Editing a nanobody against a TonB family protein

The target is a TonB family protein from Sphingomonadaceae: MPEQSDVVPVQAPDDKKASALAAYQSQIWARIAARKPVGLHLSGVAMVRFVVGREGELVSVELSSSSGNTALDRLALRTVRNASPFAAPPMYVERDQLIFTIPFSFH

The starting nanobody, numbered sequentially along its chain, is: QVQLQESGGGLVQAGGSLRLSCAASGRTSGILAMGWYRQAPGKERELVATIFTSGNKNYADSVRGRFTIARDNAKNTVYLQMNSLNPEDTAVYYCNADYRVGGLPLYQRYWGQGTQVTVSS

Here is the predicted structure of the unmutated complex.
């Protein structure tokens, strides 16, 4: 007697969307983290806001908050620029979800 | 997930004042910063003010000295006090929050639905 194969329903698209977005966020973070300088002794925290486009291009990068240290601020902006371009985001991610902020500091 | 509810918009004569409120609810422990943007008809959305959990604040040049942003941490509410209003301040004002994603040191922006401010001459 042949076994009847159970067809498992495909996961709902919303579950796939959440997983793909989380993976994309991790890739963005990892690219920036990999380019963060080490061994520097600058105090303060710069907050960098950046916008990613549909092709993964860096649309804009700016300080949303200065660290109070011009060298740290410039380094933070340069680090994000050097991490670009990013991978293209999942096609269903809305444009206003592609606005990110990352704290930039080191110890 | 965080939800943002704006209030306090309305119609005011030039020279008047309004105070906008934005209440954050849900999982608010992940909020890095809250702020306000505005969008006038036919224009792109522009920054008005931001307040960080550190207490640091940032203002657009066009509102500096007239607008004040403040946060009530106990209520997870941010206020925008708008003084000396002029017709060029007419816009929809959107609350925003930068919220931590996936346990990473990375924040993504969330938006409220907006509140209309109309300044008549």

Every structure here, and every gain, loss or lack of change in binding, is a computational estimate rather than a measurement.

The first step changes the binder's leucine 104 to isoleucine and leucine 106 to arginine, both in the CDR3 loop. Leu104 rests on target Trp29, while Leu106 nestles among target Gln25, Trp29, Phe50 and Phe100. The variant is predicted to bind far more weakly, and no reliable complex emerges. Burying a charge among aromatic rings is a likely cause, though this step cannot separate the two edits.

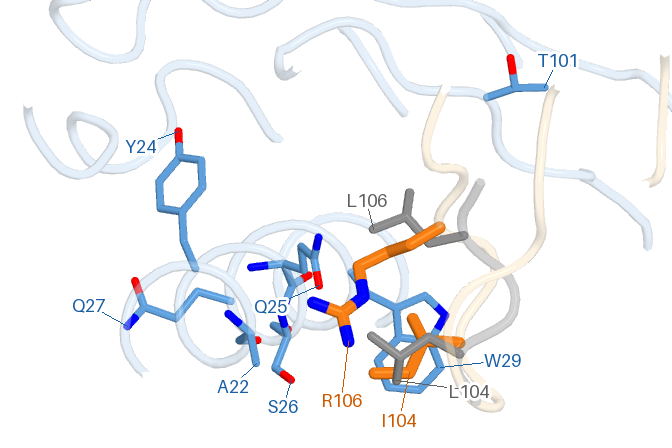
Leucine 104 to isoleucine and leucine 106 to arginine, overlaid on the earlier pose, with old side chains gray, new ones orange and target residues, including Gln25 and Trp29, blue. Dashes in these pictures mark polar contacts in a single prediction; the text follows the consensus of the predictions, so the two can differ.

The starting sequence remains the working design, and the next step changes its CDR3 arginine 109 to glutamate. Arg109 lies against target Ile99, shares a backbone hydrogen bond with it, and sits near the like charge of target Arg49. This edit is expected to reduce affinity sharply. The variant cannot be placed with confidence, so contacts do not explain why a seemingly complementary charge fails.

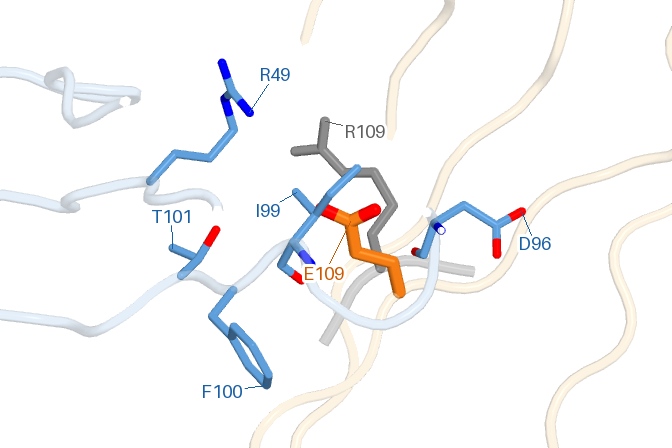
Arginine 109 to glutamate, overlaid on the earlier pose near target Arg49, Asp96 and Ile99.

In CDR2, serine 54 to asparagine replaces a residue with no consistent target contact. The result is expected to be a stronger binder and becomes the working design. Asn54 makes no lasting contact either, leaving the gain unexplained.

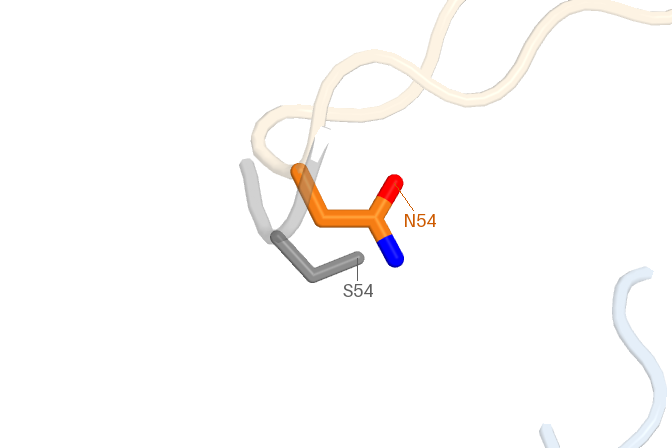
Serine 54 to asparagine, with no target residue near enough to draw.

Proline 105 to isoleucine alters a CDR3 residue that leans on target Trp29. The variant is predicted to bind much worse and is dropped. It has no dependable pose; a bulky, branched side chain may not suit the space or the bend of the loop.

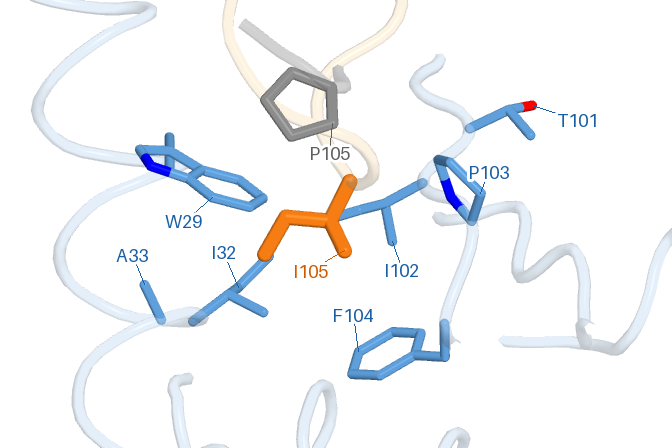
Proline 105 to isoleucine, overlaid on the earlier pose near target Trp29, Ile102 and Pro103.

The next step pairs proline 105 to valine with glutamine 108 to tyrosine. Pro105 touches target Trp29, while Gln108 lies against target Phe100 and hydrogen bonds to target Gln25 and the Gln97 backbone. Together the edits are expected to reduce affinity greatly, and neither is kept. No convincing complex forms. Branching at 105, lost hydrogen bonds at 108, or both could be responsible.

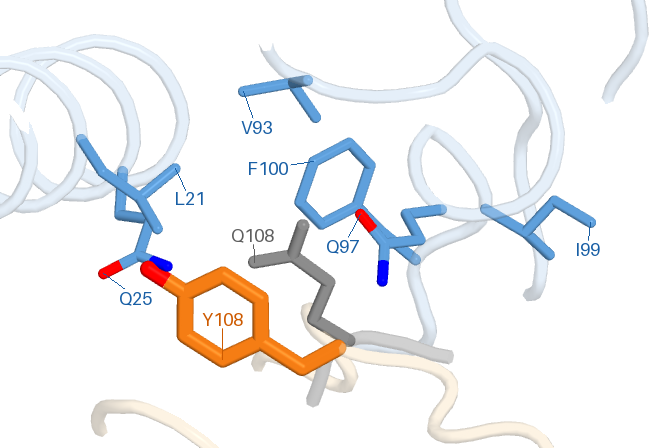
Glutamine 108 to tyrosine, overlaid on the earlier pose near target Gln25, Gln97 and Phe100.

Asparagine 56 to glutamine lengthens a CDR2 side chain that grazes target Ser65. This variant is expected to be a weaker binder and is set aside. Gln56 holds no regular contact, and binder Phe52 loses its packing against target Ser64, suggesting that the longer, flexible amide disturbs the local fit.

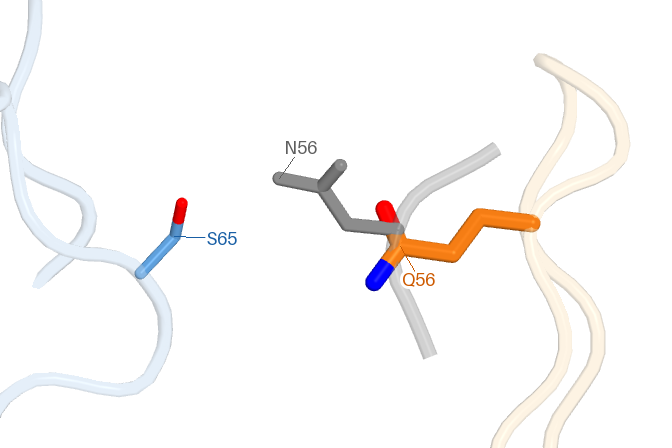
Asparagine 56 to glutamine, beside target Ser65.

Glutamine 108 to valine replaces the CDR3 amide that bonds to target Gln25 and Gln97 and touches Phe100. The design is predicted to bind far more weakly, so glutamine stays. Val108 still meets target Phe100, but both hydrogen bonds vanish and the pose shifts. Binder Leu106 gains contact with target Ile102, while binder Trp111 loses its bond to the target Asp96 backbone. Packing alone seems insufficient at position 108.

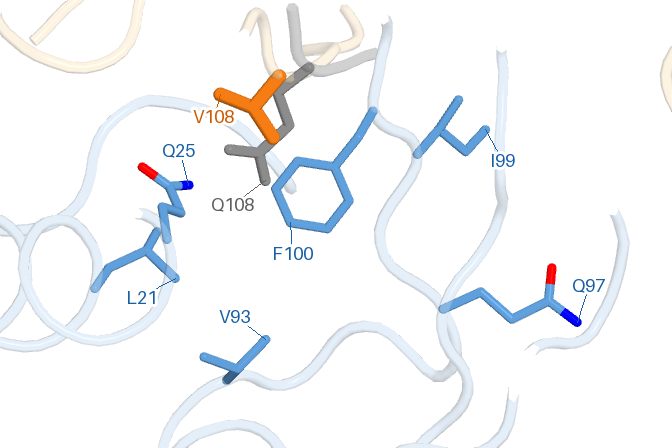
Glutamine 108 to valine, among target Gln25, Gln97 and Phe100.

Another step combines proline 105 to glycine with arginine 109 to leucine. Pro105 rests on target Trp29, and Arg109 pairs with target Ile99 close to target Arg49. The combination is expected to enhance affinity, and both edits enter the working design. Gly105 brushes target Trp29 and residues 101 to 103, while Leu109 keeps the backbone bond and packing with Ile99. Binder Asp98 gains a salt bridge to target Arg49, and binder Leu106 and Trp111 reach target Ile102 and Ile99, respectively. In exchange, Gln108 loses its bond to target Gln97, and Trp111 lets go of target Asp96. Removing a positive charge may free Arg49 for the salt bridge, but neither edit can be credited alone.

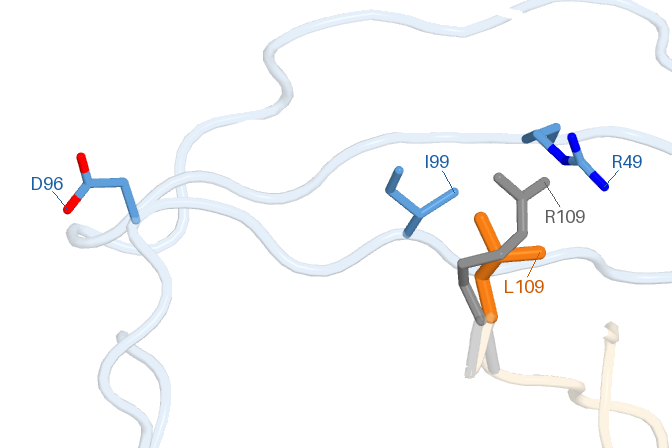
Arginine 109 to leucine, near target Arg49, Asp96 and Ile99.

Leucine 32 to glutamate, in CDR1, comes together with leucine 104 to aspartate. Leu32 covers target Met47 and Thr101, and Leu104 now touches target Ser26 and Trp29. The variant is expected to be a much weaker binder and is discarded. No trustworthy pose is found. Either carboxylate could be costly, since it would have to shed water to lie against an uncharged surface.

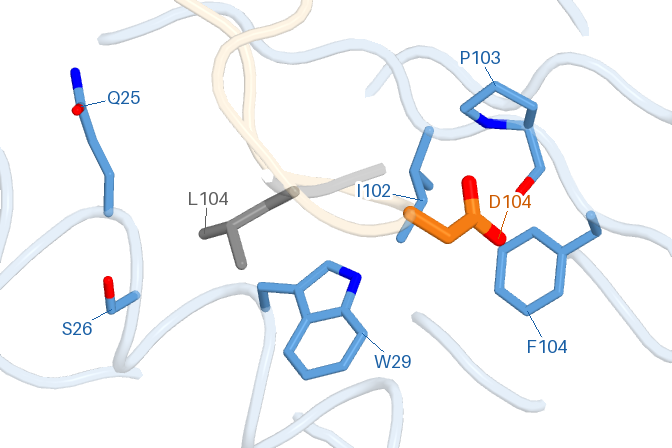
Leucine 104 to aspartate, overlaid on the earlier pose near target Ser26 and Trp29.

Aspartate 98 to glutamine changes the CDR3 residue that forms the salt bridge to target Arg49 and a hydrogen bond to target Thr101. The design is predicted to bind far worse, and the edit is rejected. Its placement is uncertain, plausibly because a longer, neutral amide cannot replace the charge pair.

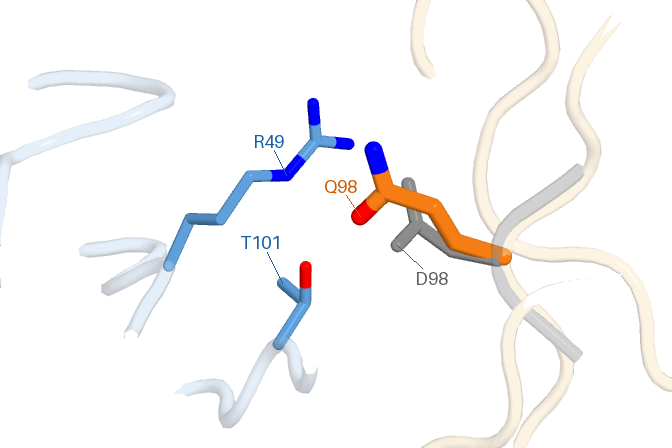
Aspartate 98 to glutamine, overlaid on the earlier pose near target Arg49 and Thr101.

Aspartate 98 to histidine tests the same links to target Arg49 and Thr101 with a ring. It is expected to reduce affinity steeply and is not kept. His98 only skims Thr101, and the salt bridge and hydrogen bond are gone. New packing between binder Gln108 and target Gln97 apparently cannot compensate.

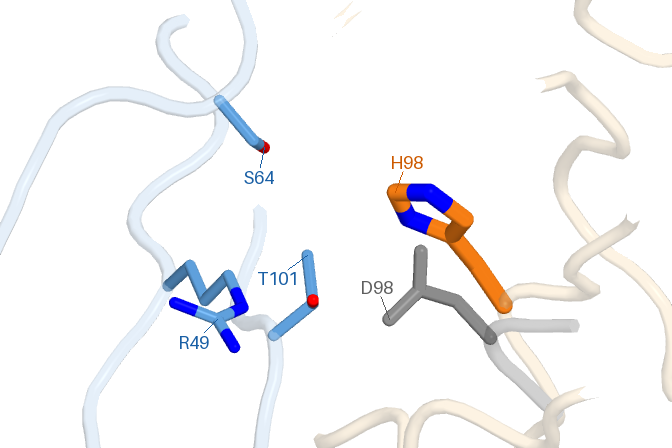
Aspartate 98 to histidine, near target Arg49, Ser64 and Thr101.

In CDR2, asparagine 58 to methionine replaces a residue in light contact with target Leu63 and Ser64. The variant is predicted to bind more weakly, so asparagine remains. Met58 does settle against Ser64, but a nonpolar chain may be a poor partner for this polar edge.

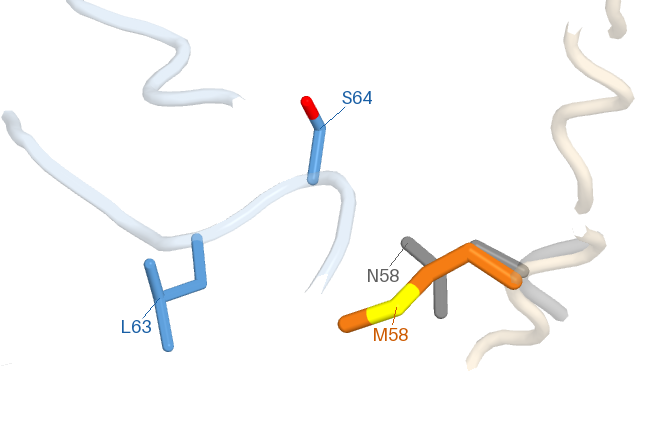
Asparagine 58 to methionine, beside target Leu63 and Ser64.

Threonine 50 to alanine trims a CDR2 residue that just reaches target Arg49 and Ser64. This is expected to give a weaker binder and is left out. Ala50 has no persistent contact, and binder Leu104 loses its packing with target Ser26. Threonine may support the interface more than its faint contacts suggest.

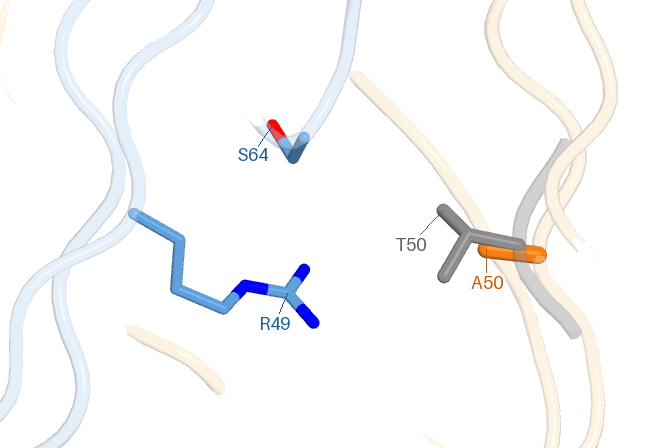
Threonine 50 to alanine, near target Arg49 and Ser64.

Aspartate 98 to lysine reverses the charge that faces target Arg49 and Thr101. The variant is predicted to bind much more weakly, and Asp98 is retained. No reliable complex results, probably because repulsion from Arg49 replaces attraction.

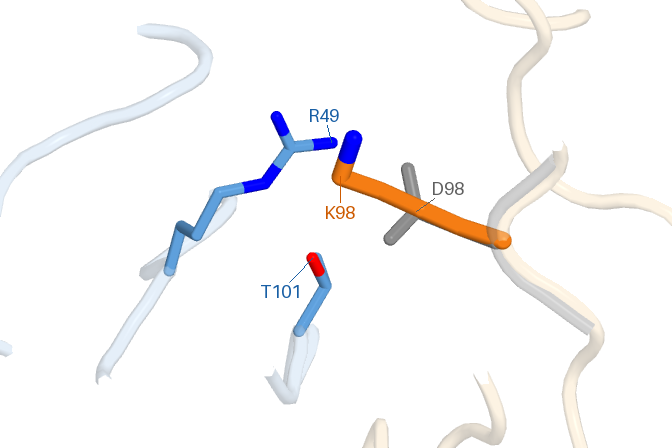
Aspartate 98 to lysine, overlaid on the earlier pose near target Arg49 and Thr101.

Asparagine 56 to histidine edits a residue that, in the current working design, hydrogen bonds to target Ser65. The variant is predicted to bind about as well, and the working design stays unchanged. His56 keeps the bond and adds packing against Ser65, so preserving the polar link may matter more than adding surface.

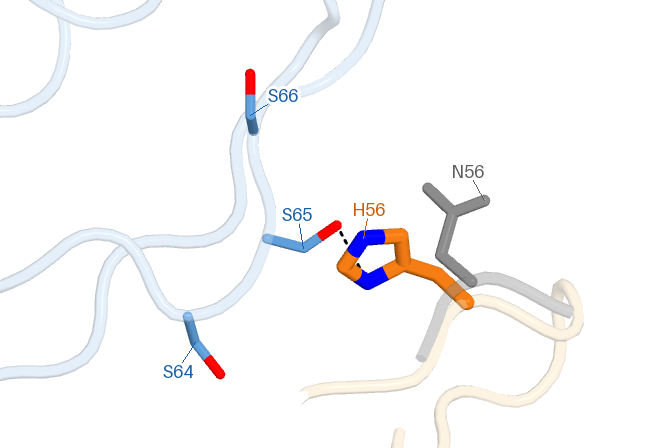
Asparagine 56 to histidine, beside target Ser64, Ser65 and Ser66.

Leucine 104 to isoleucine now comes alone, reshaping the side chain that touches target Ser26 and Trp29. The variant is predicted to bind more tightly and becomes the working design. Ile104 keeps only the Trp29 contact. Binder Gln108 regains its bond and packing with target Gln97, and binder Trp111 its bond to the target Asp96 backbone, while binder Leu106 leaves target Ile102. The new shape may seat the loop better. This also points to Arg106 as the problem in the first step, although the surrounding sequence differs.

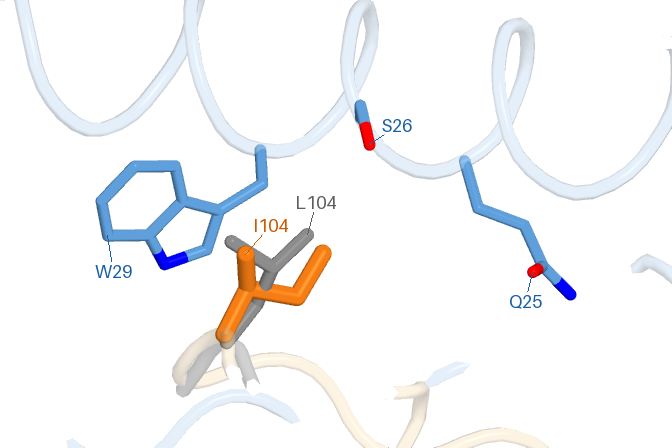
Leucine 104 to isoleucine, near target Gln25, Ser26 and Trp29.

Glycine 105 to glutamine adds a side chain where the binder lightly meets target Trp29, Thr101, Ile102 and Pro103. The edit is expected to reduce affinity and is not adopted. Gln105 only grazes Trp29, Ile102 and Pro103. Binder Leu106 returns to target Ile102, but the contacts just regained by binder Gln108 and Trp111 disappear, suggesting that the added bulk unsettles the loop.

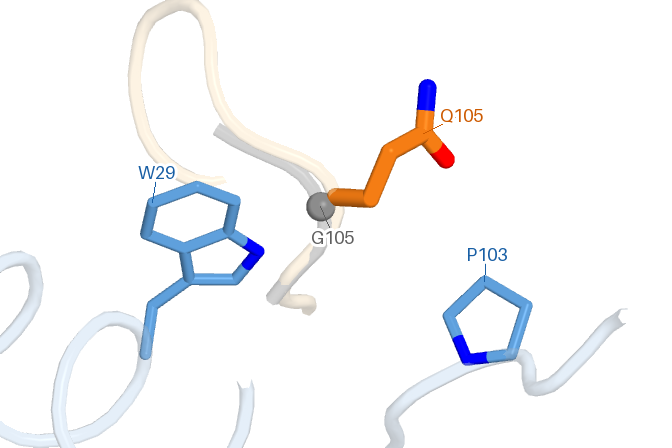
Glycine 105 to glutamine, near target Trp29 and Pro103.

The best design overall carries serine 54 to asparagine, leucine 104 to isoleucine, proline 105 to glycine and arginine 109 to leucine. It is predicted to bind far better than the starting nanobody, with a confidently modelled interface.

Its sequence is: QVQLQESGGGLVQAGGSLRLSCAASGRTSGILAMGWYRQAPGKERELVATIFTNGNKNYADSVRGRFTIARDNAKNTVYLQMNSLNPEDTAVYYCNADYRVGGIGLYQLYWGQGTQVTVSS

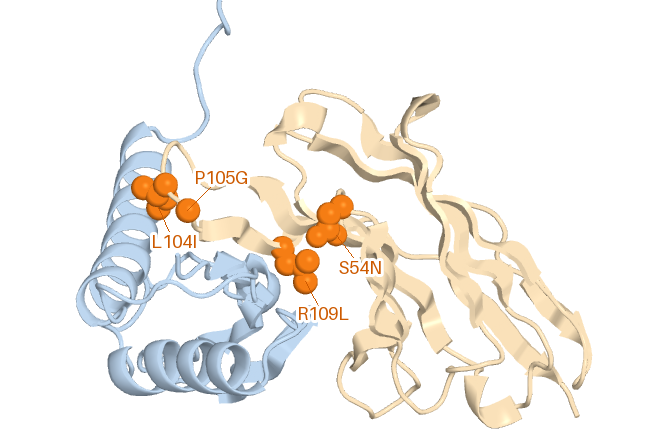
The whole final complex, with the target pale blue, the binder pale orange and the side chains that differ from the start as orange spheres.

The predictions favor a binder whose CDR3 pairs with a target strand, through backbone bonds from Tyr107 to target Thr101 and from Leu109 to target Ile99. Nonpolar side chains surround this pairing: Ile104 on target Trp29, Leu106 among target Trp29, Phe50 and Phe100, and Leu32 and Phe52 on target Met47. Two polar anchors appear especially important: the acidic Asp98 for target Arg49 and Thr101, and the amide of Gln108 for target Gln25 and Gln97. The predictions also favor glycine at binder position 105 together with leucine at 109, and compact polar residues at 50, 54, 56 and 58. They argue against charges on the nonpolar patches, glutamate at 109, branched or long side chains at 105, and trading either polar anchor for packing alone.